A Minibinder on the Strand Face of a Cohesin Domain

The surface to be covered is a face of the target built mostly from neighboring strands, with a loop at one edge. It is largely greasy: phenylalanines, a leucine, a valine and a proline lie exposed, with polar threonines, serines and an asparagine among them. The target is a cohesin domain-containing protein from Mycosphaerellales, and cohesin domains are best known for binding dockerin domains. The binder is a 66-residue helical minibinder. The structures here are computed, and each reported effect rests on how a structure prediction model scored the interface; nothing was measured.

Target sequence: MRNAAVITSALSLLAASASARIIAIAAPRTVAAGSTVVLQIIAEDDIQANQDVAISFGLESGKAIPNSLGQLLTSKFLGPDMSNIADNFTAHVEIPASMPKGKAALTAFLFSLDGAAYEPNTETFELITTVGKFTSSEYVRSG

Starting binder sequence: HSSSGEEVDLEEVVILFFSFYRRYKGLSAEVVIMALKNYLNALKVPKEEQEYYIKKLKKLIKASEQ

Predicted starting complex, target first:
Amino acid sequence: MRNAAVITSALSLLAASASARIIAIAAPRTVAAGSTVVLQIIAEDDIQANQDVAISFGLESGKAIPNSLGQLLTSKFLGPDMSNIADNFTAHVEIPASMPKGKAALTAFLFSLDGAAYEPNTETFELITTVGKFTSSEYVRSG
Amino acid sequence: HSSSGEEVDLEEVVILFFSFYRRYKGLSAEVVIMALKNYLNALKVPKEEQEYYIKKLKKLIKASEQ
């Protein structure tokens, strides 16, 4: 079965091509107003390679506003070095001290370039957190 | 005359990136400009041409903020 070894080598070569996509964000279930909190940016393996350009995070008291970040917290430049990583990574954001206590929508907006044609793509991820006195160790995930 | 020999119309791309800025509230101009720079770099657009399209995007954004 000499041909089976050749096929196995070709499959190994294809499997060595790393591709991953950001699929979700996560934040502490409760965040302290006026604090810096750590967000998780969740990625998984994908068939198609991409180039993530930047991810922006916003916070809105109550529910998310359609097509809006609410109040911009920060943006993180990603670029090729932070693209196609099949492992979670982090972003640090400051929660405004003036943020009302209670439910708040955290929205992430992702710019990416998809595939070999570098097709411009945009994607949003949303979750509900609670603004309070302290930042919890428990996280909630978008989607 | 068809643009089928040119897979990308960079004038239309500038408009597309401007539309992201206009339609999604809260995005900074810096992020949208950075995204266009990355796109043009990925397509291997010559630096002089990149500066031309970046300038057009900046002008559109500035005009929209008045």

In the starting model, the binder's first two helices and the loop between them covered this face. From helix 1, Leu16, Phe17 and Phe20 reached the target's Pro120, Phe111 and Thr122. In the loop, Tyr24 lay over the target's Asn67, Ser68, Leu69, Phe109 and Thr124, while the backbone of Lys25 hydrogen-bonded with the backbone of Asn67 and Leu69. Helix 2 added Val31, Val32, Met34, Ala35, Asn38, Tyr39 and Ala42, spread over the target's Phe111, Phe77, Val53, Leu113, Pro120 and Tyr118. This starting design was the first current lead.

Mutant 1. Against the target, Leu16 to Phe with Leu27 to Phe was predicted to make for a far worse binder than the current lead. Leu16, on helix 1, had rested on the target's Pro120, and Leu27, in the loop, on Phe109. The model could not settle on a placement for the mutant, so its new contacts are unknown. Phenylalanine is bulkier than leucine, and one or both rings may not have fitted; the pair cannot be separated. The starting design remained the lead.

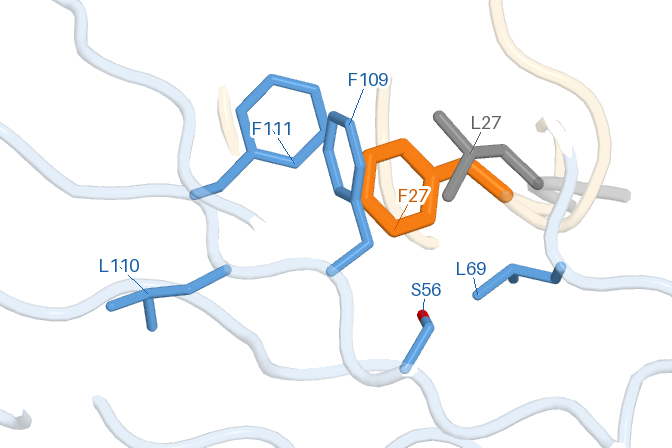
Leu27 to Phe, with the old side chain in gray, the new one in orange and target residues including Leu69, Phe109 and Phe111 in blue; the mutant is laid onto the earlier design's pose. Each close-up shows one of several predicted models, with close polar atoms joined by dashes; the text counts only contacts that most of the models share.

Mutant 2. Incorporating Tyr24 to Pro was predicted to reduce affinity by a large margin. Tyr24 sat in the loop and touched five target residues: Asn67, Ser68, Leu69, Phe109 and Thr124. Again no reliable placement emerged for the mutant. Proline has neither the aromatic ring nor the hydroxyl of tyrosine, so the likely cost was the loss of that broad contact. The swap was dropped.

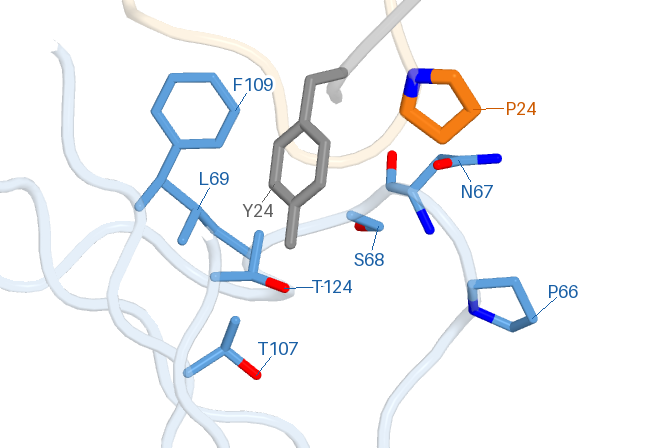
Tyr24 to Pro beside the target's Asn67, Ser68, Leu69 and Phe109, with the mutant laid onto the earlier design's pose.

Mutant 3. The swaps under evaluation were Phe20 to Trp and Leu27 to Ile, and the resulting mutant was predicted to be a much looser binder of the target than the current lead. Phe20, on helix 1, had packed against the target's Phe111 and Thr122, and Leu27 against Phe109. The mutant's pose was too uncertain to read. Both replacements are hydrophobic, so a change in size or shape is a more plausible cause than a loss of greasiness, but which swap did the harm is open. Neither was kept.

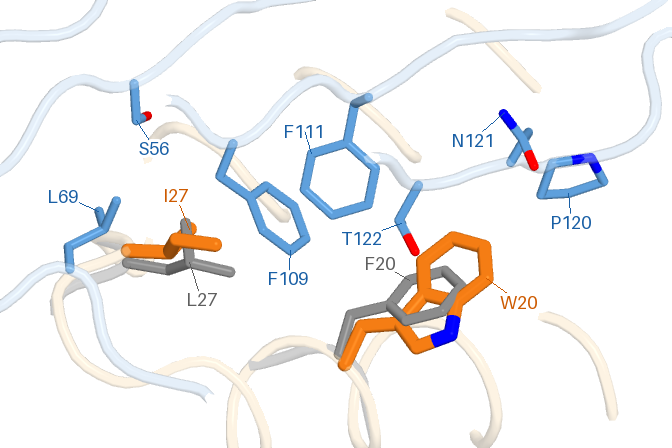
Phe20 to Trp and Leu27 to Ile near the target's Phe109, Phe111, Pro120 and Thr122, with the mutant laid onto the earlier design's pose.

Mutant 4. Binding after Leu16 to Lys and Ala63 to Lys was predicted to be stronger. Lys16 kept the contact with the target's Pro120 and added a salt bridge with Glu119. Lys63, on helix 3, had no steady contact with the target, and neither had the alanine before it. Opposite charges attract, so Lys16 is the likelier source of the gain, though the two swaps were never tested apart. Helix 2 also resettled: Val31 reached the target's Ala54, and Met34 and Ala35 reached Val53, while Asn38 lost Val53 and Tyr39 lost Pro120. Both lysines were carried forward in the new lead.

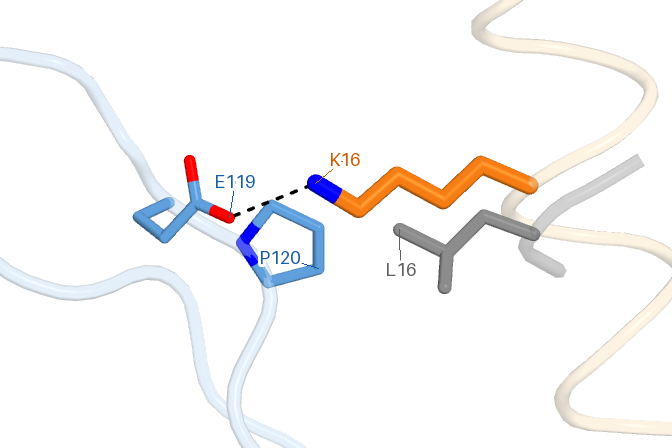
Leu16 to Lys beside the target's Glu119 and Pro120.

Mutant 5. The mutant with Tyr24 to Trp and Ala35 to Gln was predicted to lose a great deal of affinity for the target. Tyr24 still covered the target's Asn67, Ser68, Leu69, Phe109 and Thr124 in the current lead, and Ala35, on helix 2, touched Val53 and Phe111. No trustworthy placement came back for the mutant. Glutamine would put a longer, polar side chain against two greasy target residues, which may have hurt, but the tryptophan could equally be to blame. The lead was unchanged.

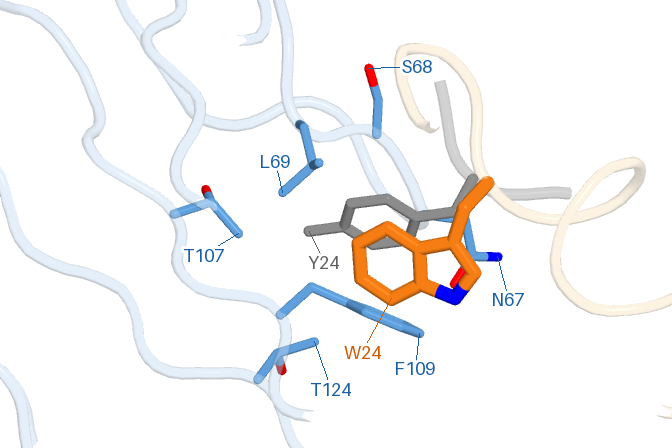
Tyr24 to Trp near the target's Asn67, Ser68, Leu69 and Phe109.

Mutant 6. Against the target, Lys16 to Pro with Leu43 to Val was predicted to make for a worse binder. Pro16 had no steady contact, so both the salt bridge with the target's Glu119 and the packing on Pro120 were gone. At the end of helix 2, Leu43 had leaned on the target's Tyr118, which the shorter valine only grazed. Proline carries no charge to pair with Glu119, a probable part of the loss, but the share owed to each swap is unknown. Lys16 and Leu43 stayed.

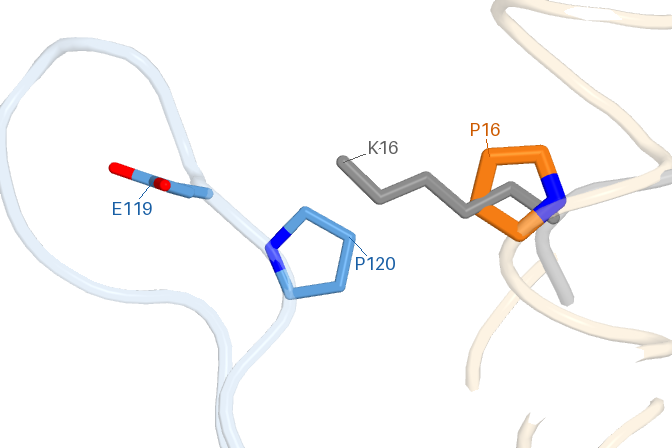
Lys16 to Pro beside the target's Glu119 and Pro120.

Mutant 7. Incorporating Phe17 to Met was predicted not to alter affinity noticeably. In the current lead, Phe17 on helix 1 touched the target's Phe111, Leu113 and Pro120. Met17 held on to Phe111 and Pro120 and gave up Leu113. Methionine is also large and hydrophobic, which probably explains why it could stand in for the ring here. With no gain to bank, the lead kept Phe17.

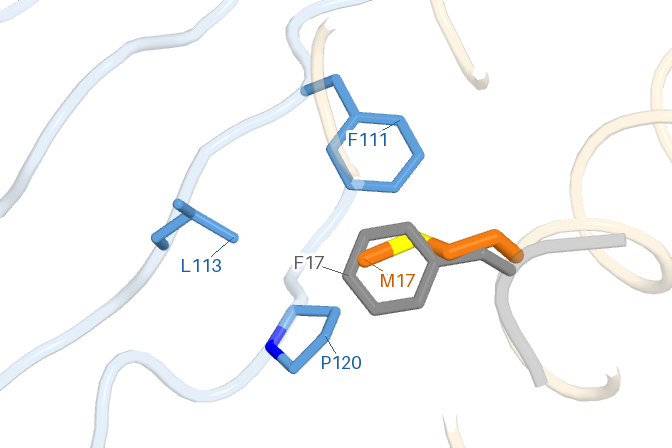
Phe17 to Met against the target's Phe111, Leu113 and Pro120.

Mutant 8. The swap under evaluation was Val31 to Ile, and the resulting mutant was predicted to be a much looser binder of the target than the current lead. Val31, on helix 2, had touched the target's Ala54, Phe77 and Phe111. Ile31 kept Ala54, picked up Ser75 and lost both phenylalanines. Nearby, Glu30 lost Phe77, and Met34 and Ala35 lost Val53, while Asn38 regained Val53 and Tyr39 regained Pro120. Isoleucine is only slightly larger than valine, but that added bulk may have been enough to unsettle a snug fit. Val31 stayed.

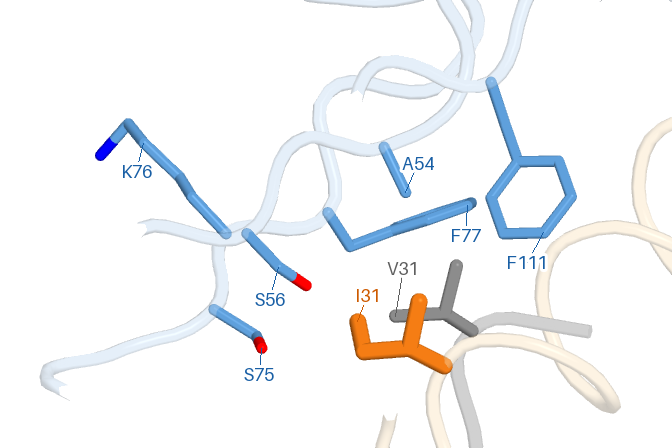
Val31 to Ile near the target's Ala54, Ser75, Phe77 and Phe111.

Mutant 9. Binding after Phe17 to Leu and Lys25 to Glu was predicted to be much weaker. Leu17 kept the target's Phe111 and Pro120 and lost Leu113, just as Met17 had done at no cost. Glu25, in the loop, kept its backbone hydrogen bonds with the target's Asn67 and Leu69 and its contact with Ser68. Lys16 lost its packing on Pro120. These modest changes do not account for so large a drop. The reversed charge at position 25 may have contributed, but that is a guess, and the lead stood.

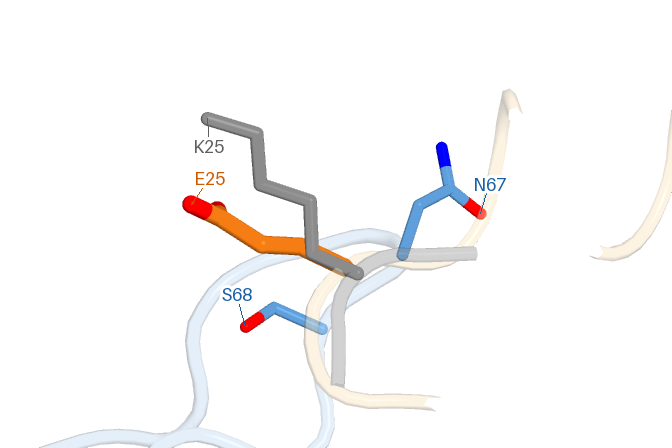
Lys25 to Glu beside the target's Asn67 and Ser68.

Mutant 10. The Tyr39 to Ile mutant was predicted to lose much of its affinity for the target. Tyr39, on helix 2, had packed against the target's Leu113 and Tyr118. The mutant's placement was too unsure to show what replaced those contacts. Isoleucine is hydrophobic but smaller and not aromatic, so the missing ring is the probable cause. As the only swap made, it carries the whole effect. Tyr39 was retained.

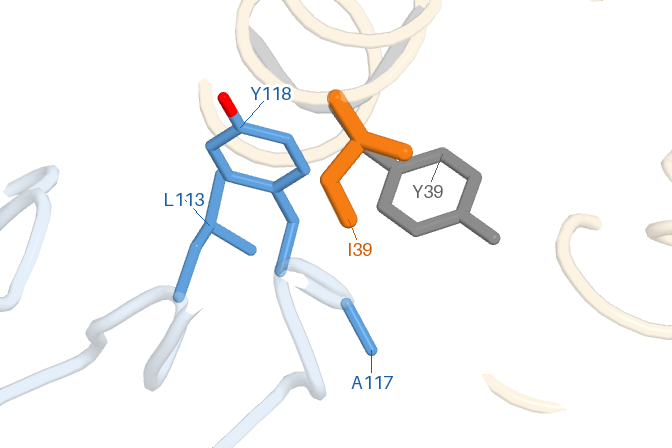
Tyr39 to Ile near the target's Leu113 and Tyr118, with the mutant laid onto the earlier design's pose.

Mutant 11. Against the target, Phe20 to Leu with Ala35 to Ser was predicted to make for a far worse binder. Leu20 kept the target's Phe111 and Thr122, gained Phe109 and lost Pro120. Ser35 kept Phe111 but lost Val53. The damage spread along helix 1: Lys16 lost both its salt bridge with Glu119 and its contact with Pro120, and Phe17 also left Pro120. Asn38 and Tyr39 regained Val53 and Pro120 respectively. The smaller side chain at 20 may have loosened the helix's hold, but the serine cannot be cleared. Neither swap was adopted.

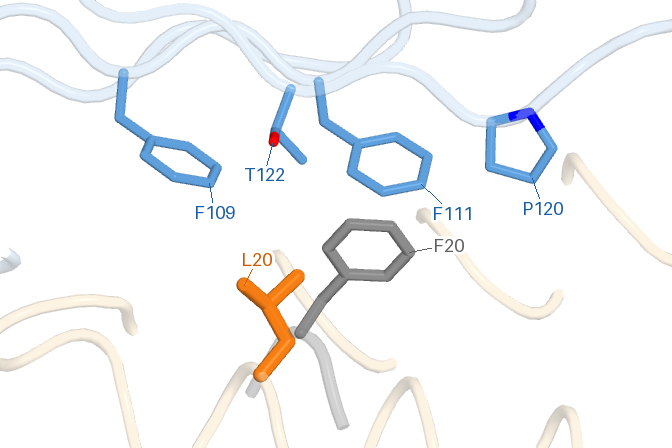
Phe20 to Leu near the target's Phe109, Phe111, Pro120 and Thr122.

Mutant 12. Incorporating Glu30 to Leu and Asn38 to Leu was predicted to reduce affinity by a large margin. Both positions are on helix 2. Glu30 had packed on the target's Phe77, which Leu30 only brushed. Asn38 had made just marginal contact, whereas Leu38 packed on Val53. One contact faded and another firmed up, so the contacts do not explain the size of the loss. Both polar residues stayed in the lead.

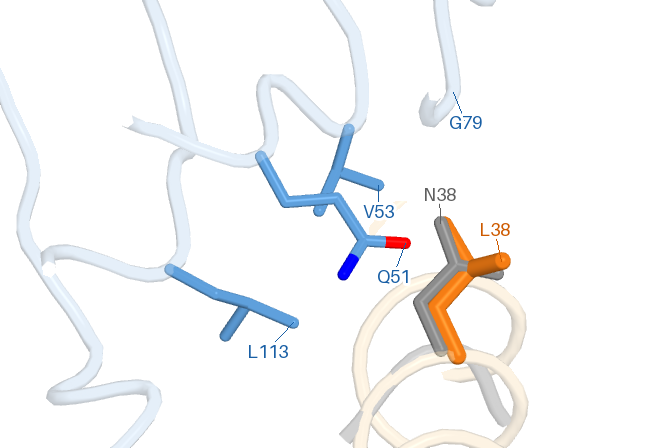
Asn38 to Leu near the target's Gln51, Val53 and Leu113.

Mutant 13. The swap under evaluation was Met34 to Ile, and the resulting mutant was predicted to be about as tight a binder of the target as the current lead. Met34, on helix 2, had touched the target's Val53 and Phe77. Ile34 held Phe77 and let go of Val53. Both side chains are hydrophobic, which is probably what this spot mostly asks for. The lead kept Met34.

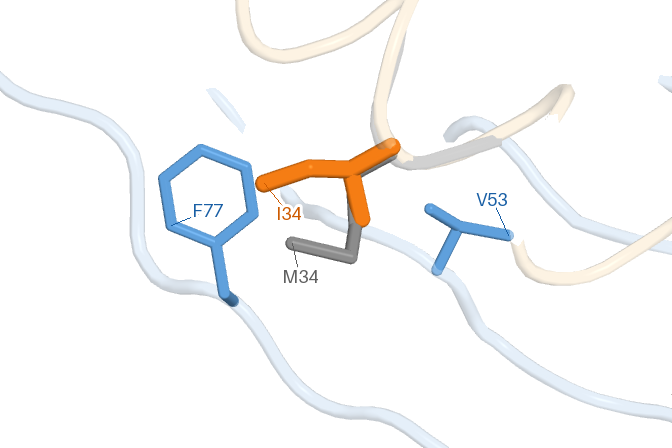
Met34 to Ile against the target's Val53 and Phe77.

Mutant 14. Binding after Tyr24 to His was predicted to be weaker. His24 kept the target's Phe109 and gained both packing and a hydrogen bond with Thr122, but it lost Asn67, Ser68, Leu69 and Thr124. Phe20 also picked up Asn121. Histidine is smaller and more polar than tyrosine, and the new hydrogen bond evidently did not make up for the change. Tyr24 stayed.

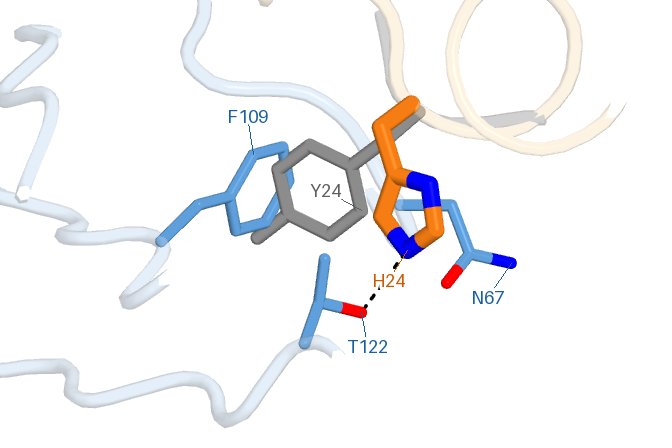
Tyr24 to His near the target's Asn67, Phe109 and Thr122, with the old binder laid onto the new pose.

Mutant 15. The Ser28 to Pro mutant was predicted to gain affinity for the target. Ser28, in the loop just before helix 2, had only grazed the target's Leu72 and Ser75. Pro28 packed on Leu72 and Ser56. Around it, Phe20 reached Asn121, Leu27 reached Phe111, and Tyr24 moved onto Thr122 while leaving Asn67, Ser68 and Leu69. Proline offers a less polar surface than serine, which probably suits Leu72. Pro28 joined Lys16 and Lys63 in the new lead.

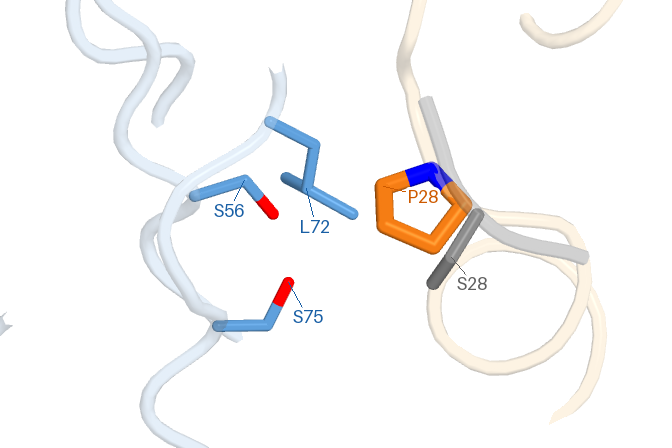
Ser28 to Pro beside the target's Ser56, Leu72 and Ser75.

Mutant 16. Against the target, Phe20 to Leu with Val31 to Tyr was predicted to make for a far worse binder. In the current lead, Phe20 touched the target's Phe111, Pro120, Asn121 and Thr122, and Val31 touched Ala54, Phe77 and Phe111. No dependable pose was found for the mutant. Tyrosine is much larger than valine and may have been too big for position 31, though the leucine at 20 could share the blame. The lead held.

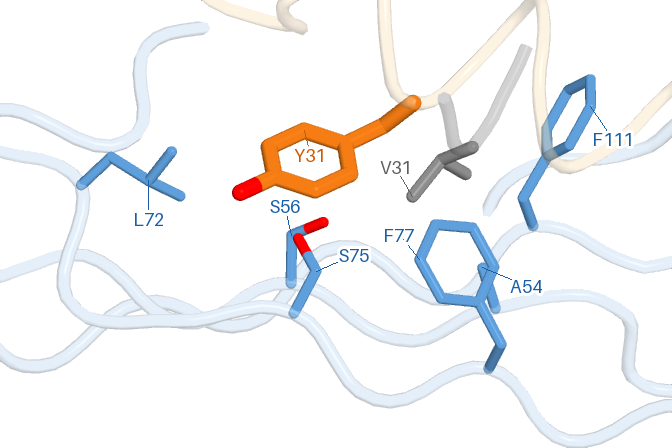
Val31 to Tyr near the target's Ala54, Leu72, Phe77 and Phe111.

Mutant 17. Incorporating Tyr24 to Phe and Glu30 to Asp was predicted to reduce affinity sharply. Phe24 kept the target's Phe109 but lost Thr122, and the shorter Asp30 barely met Phe77. Elsewhere, Phe17 lost Leu113, Phe20 lost Asn121 and Leu27 lost Phe111, while Asn38 gained Val53 and Tyr39 gained Leu113 and Pro120. Losing the tyrosine's polar hydroxyl may have mattered, but the paired swap leaves this unsettled. Tyr24 and Glu30 were kept.

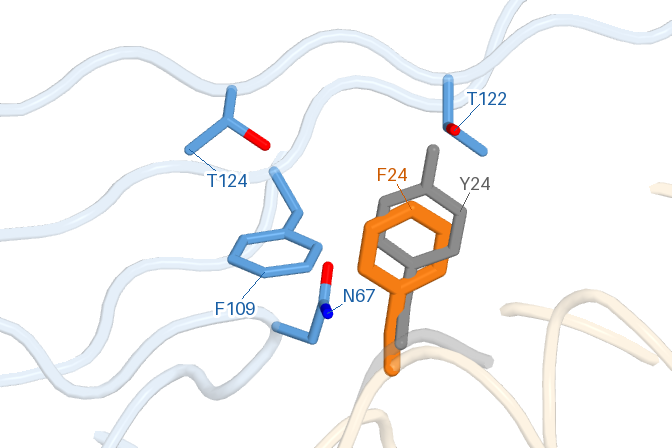
Tyr24 to Phe near the target's Asn67, Phe109, Thr122 and Thr124.

Mutant 18. The swaps under evaluation were Glu30 to His and Val31 to Ile, and the resulting mutant was predicted to be a much looser binder of the target than the current lead. His30 lost Glu30's contact with the target's Phe77. Ile31 kept Ala54 and Phe111, gained Ser75 and also lost Phe77. Phe17, Phe20 and Tyr24 gave up Leu113, Asn121 and Thr122, while Tyr24, Val32 and Asn38 gained Asn67, Phe111 and Val53. Isoleucine at 31 had already done badly alone in an earlier lead, so its extra bulk is a reasonable suspect; the histidine's share is unknown. Neither swap was taken up.

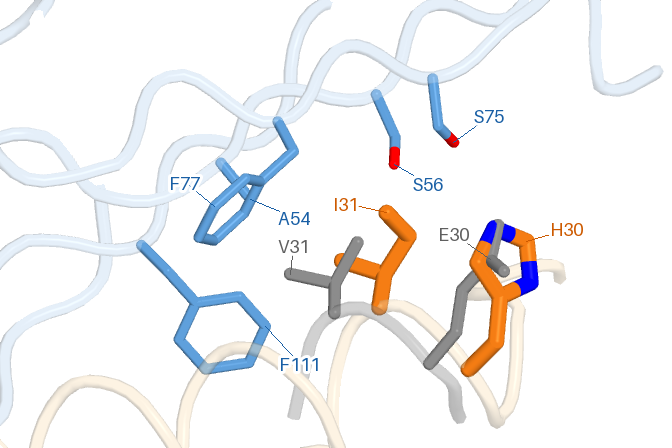
Val31 to Ile and Glu30 to His near the target's Ala54, Ser75, Phe77 and Phe111.

The overall best was therefore the lead from mutant 15: the starting design with Leu16 to Lys, Ser28 to Pro and Ala63 to Lys. It was predicted to bind far better than the starting design, through a confidently modelled interface.

Final binder sequence: HSSSGEEVDLEEVVIKFFSFYRRYKGLPAEVVIMALKNYLNALKVPKEEQEYYIKKLKKLIKKSEQ

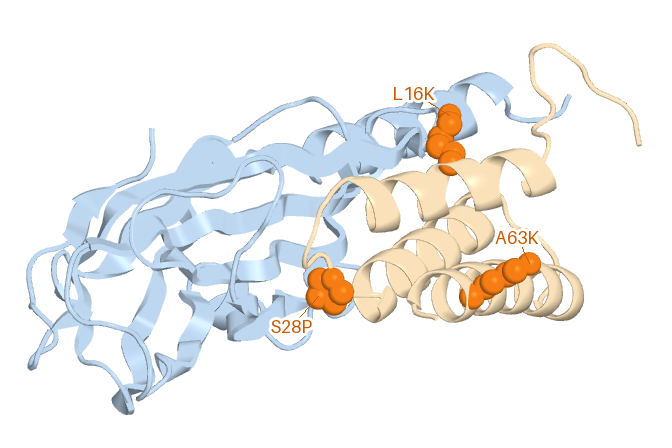
The whole final complex, with the target in pale blue, the binder in pale orange and the side chains that differ from the start as orange spheres.

What does this target want from a binder? The predictions favor a greasy core with a few well-placed polar groups at its edges. On helix 1, they favor a lysine at 16, facing the target's Glu119 and Pro120, though its swaps always came with a partner. Position 17 needs a large hydrophobic side chain over Phe111 and Pro120, and methionine served as well as phenylalanine. At 20, phenylalanine is the safe choice: tryptophan and leucine appeared only in losing pairs.

In the loop, tyrosine at 24 is well supported. Proline and histidine each lost on their own, and tryptophan and phenylalanine lost in company. Lys25 holds the target's loop through its backbone; glutamate there kept those bonds, yet its pair still lost. Leucine at 27 is best left alone, with the same doubt about pairs, and proline at 28 is favored for its contact with Leu72 and Ser56.

On helix 2, valine at 31 fits closely over Ala54, Phe77 and Phe111, and even isoleucine was too much. Position 34 accepts methionine or isoleucine against Phe77. Tyrosine at 39 should keep its ring beside Tyr118. Small Ala35, and polar Glu30 and Asn38, the last modelled with a hydrogen bond to Gln51, are also best kept, though every swap at these three came in a pair. The things to avoid are added bulk at 31, loss of the aromatic ring at 39, and any trade of Tyr24 for a new polar contact alone.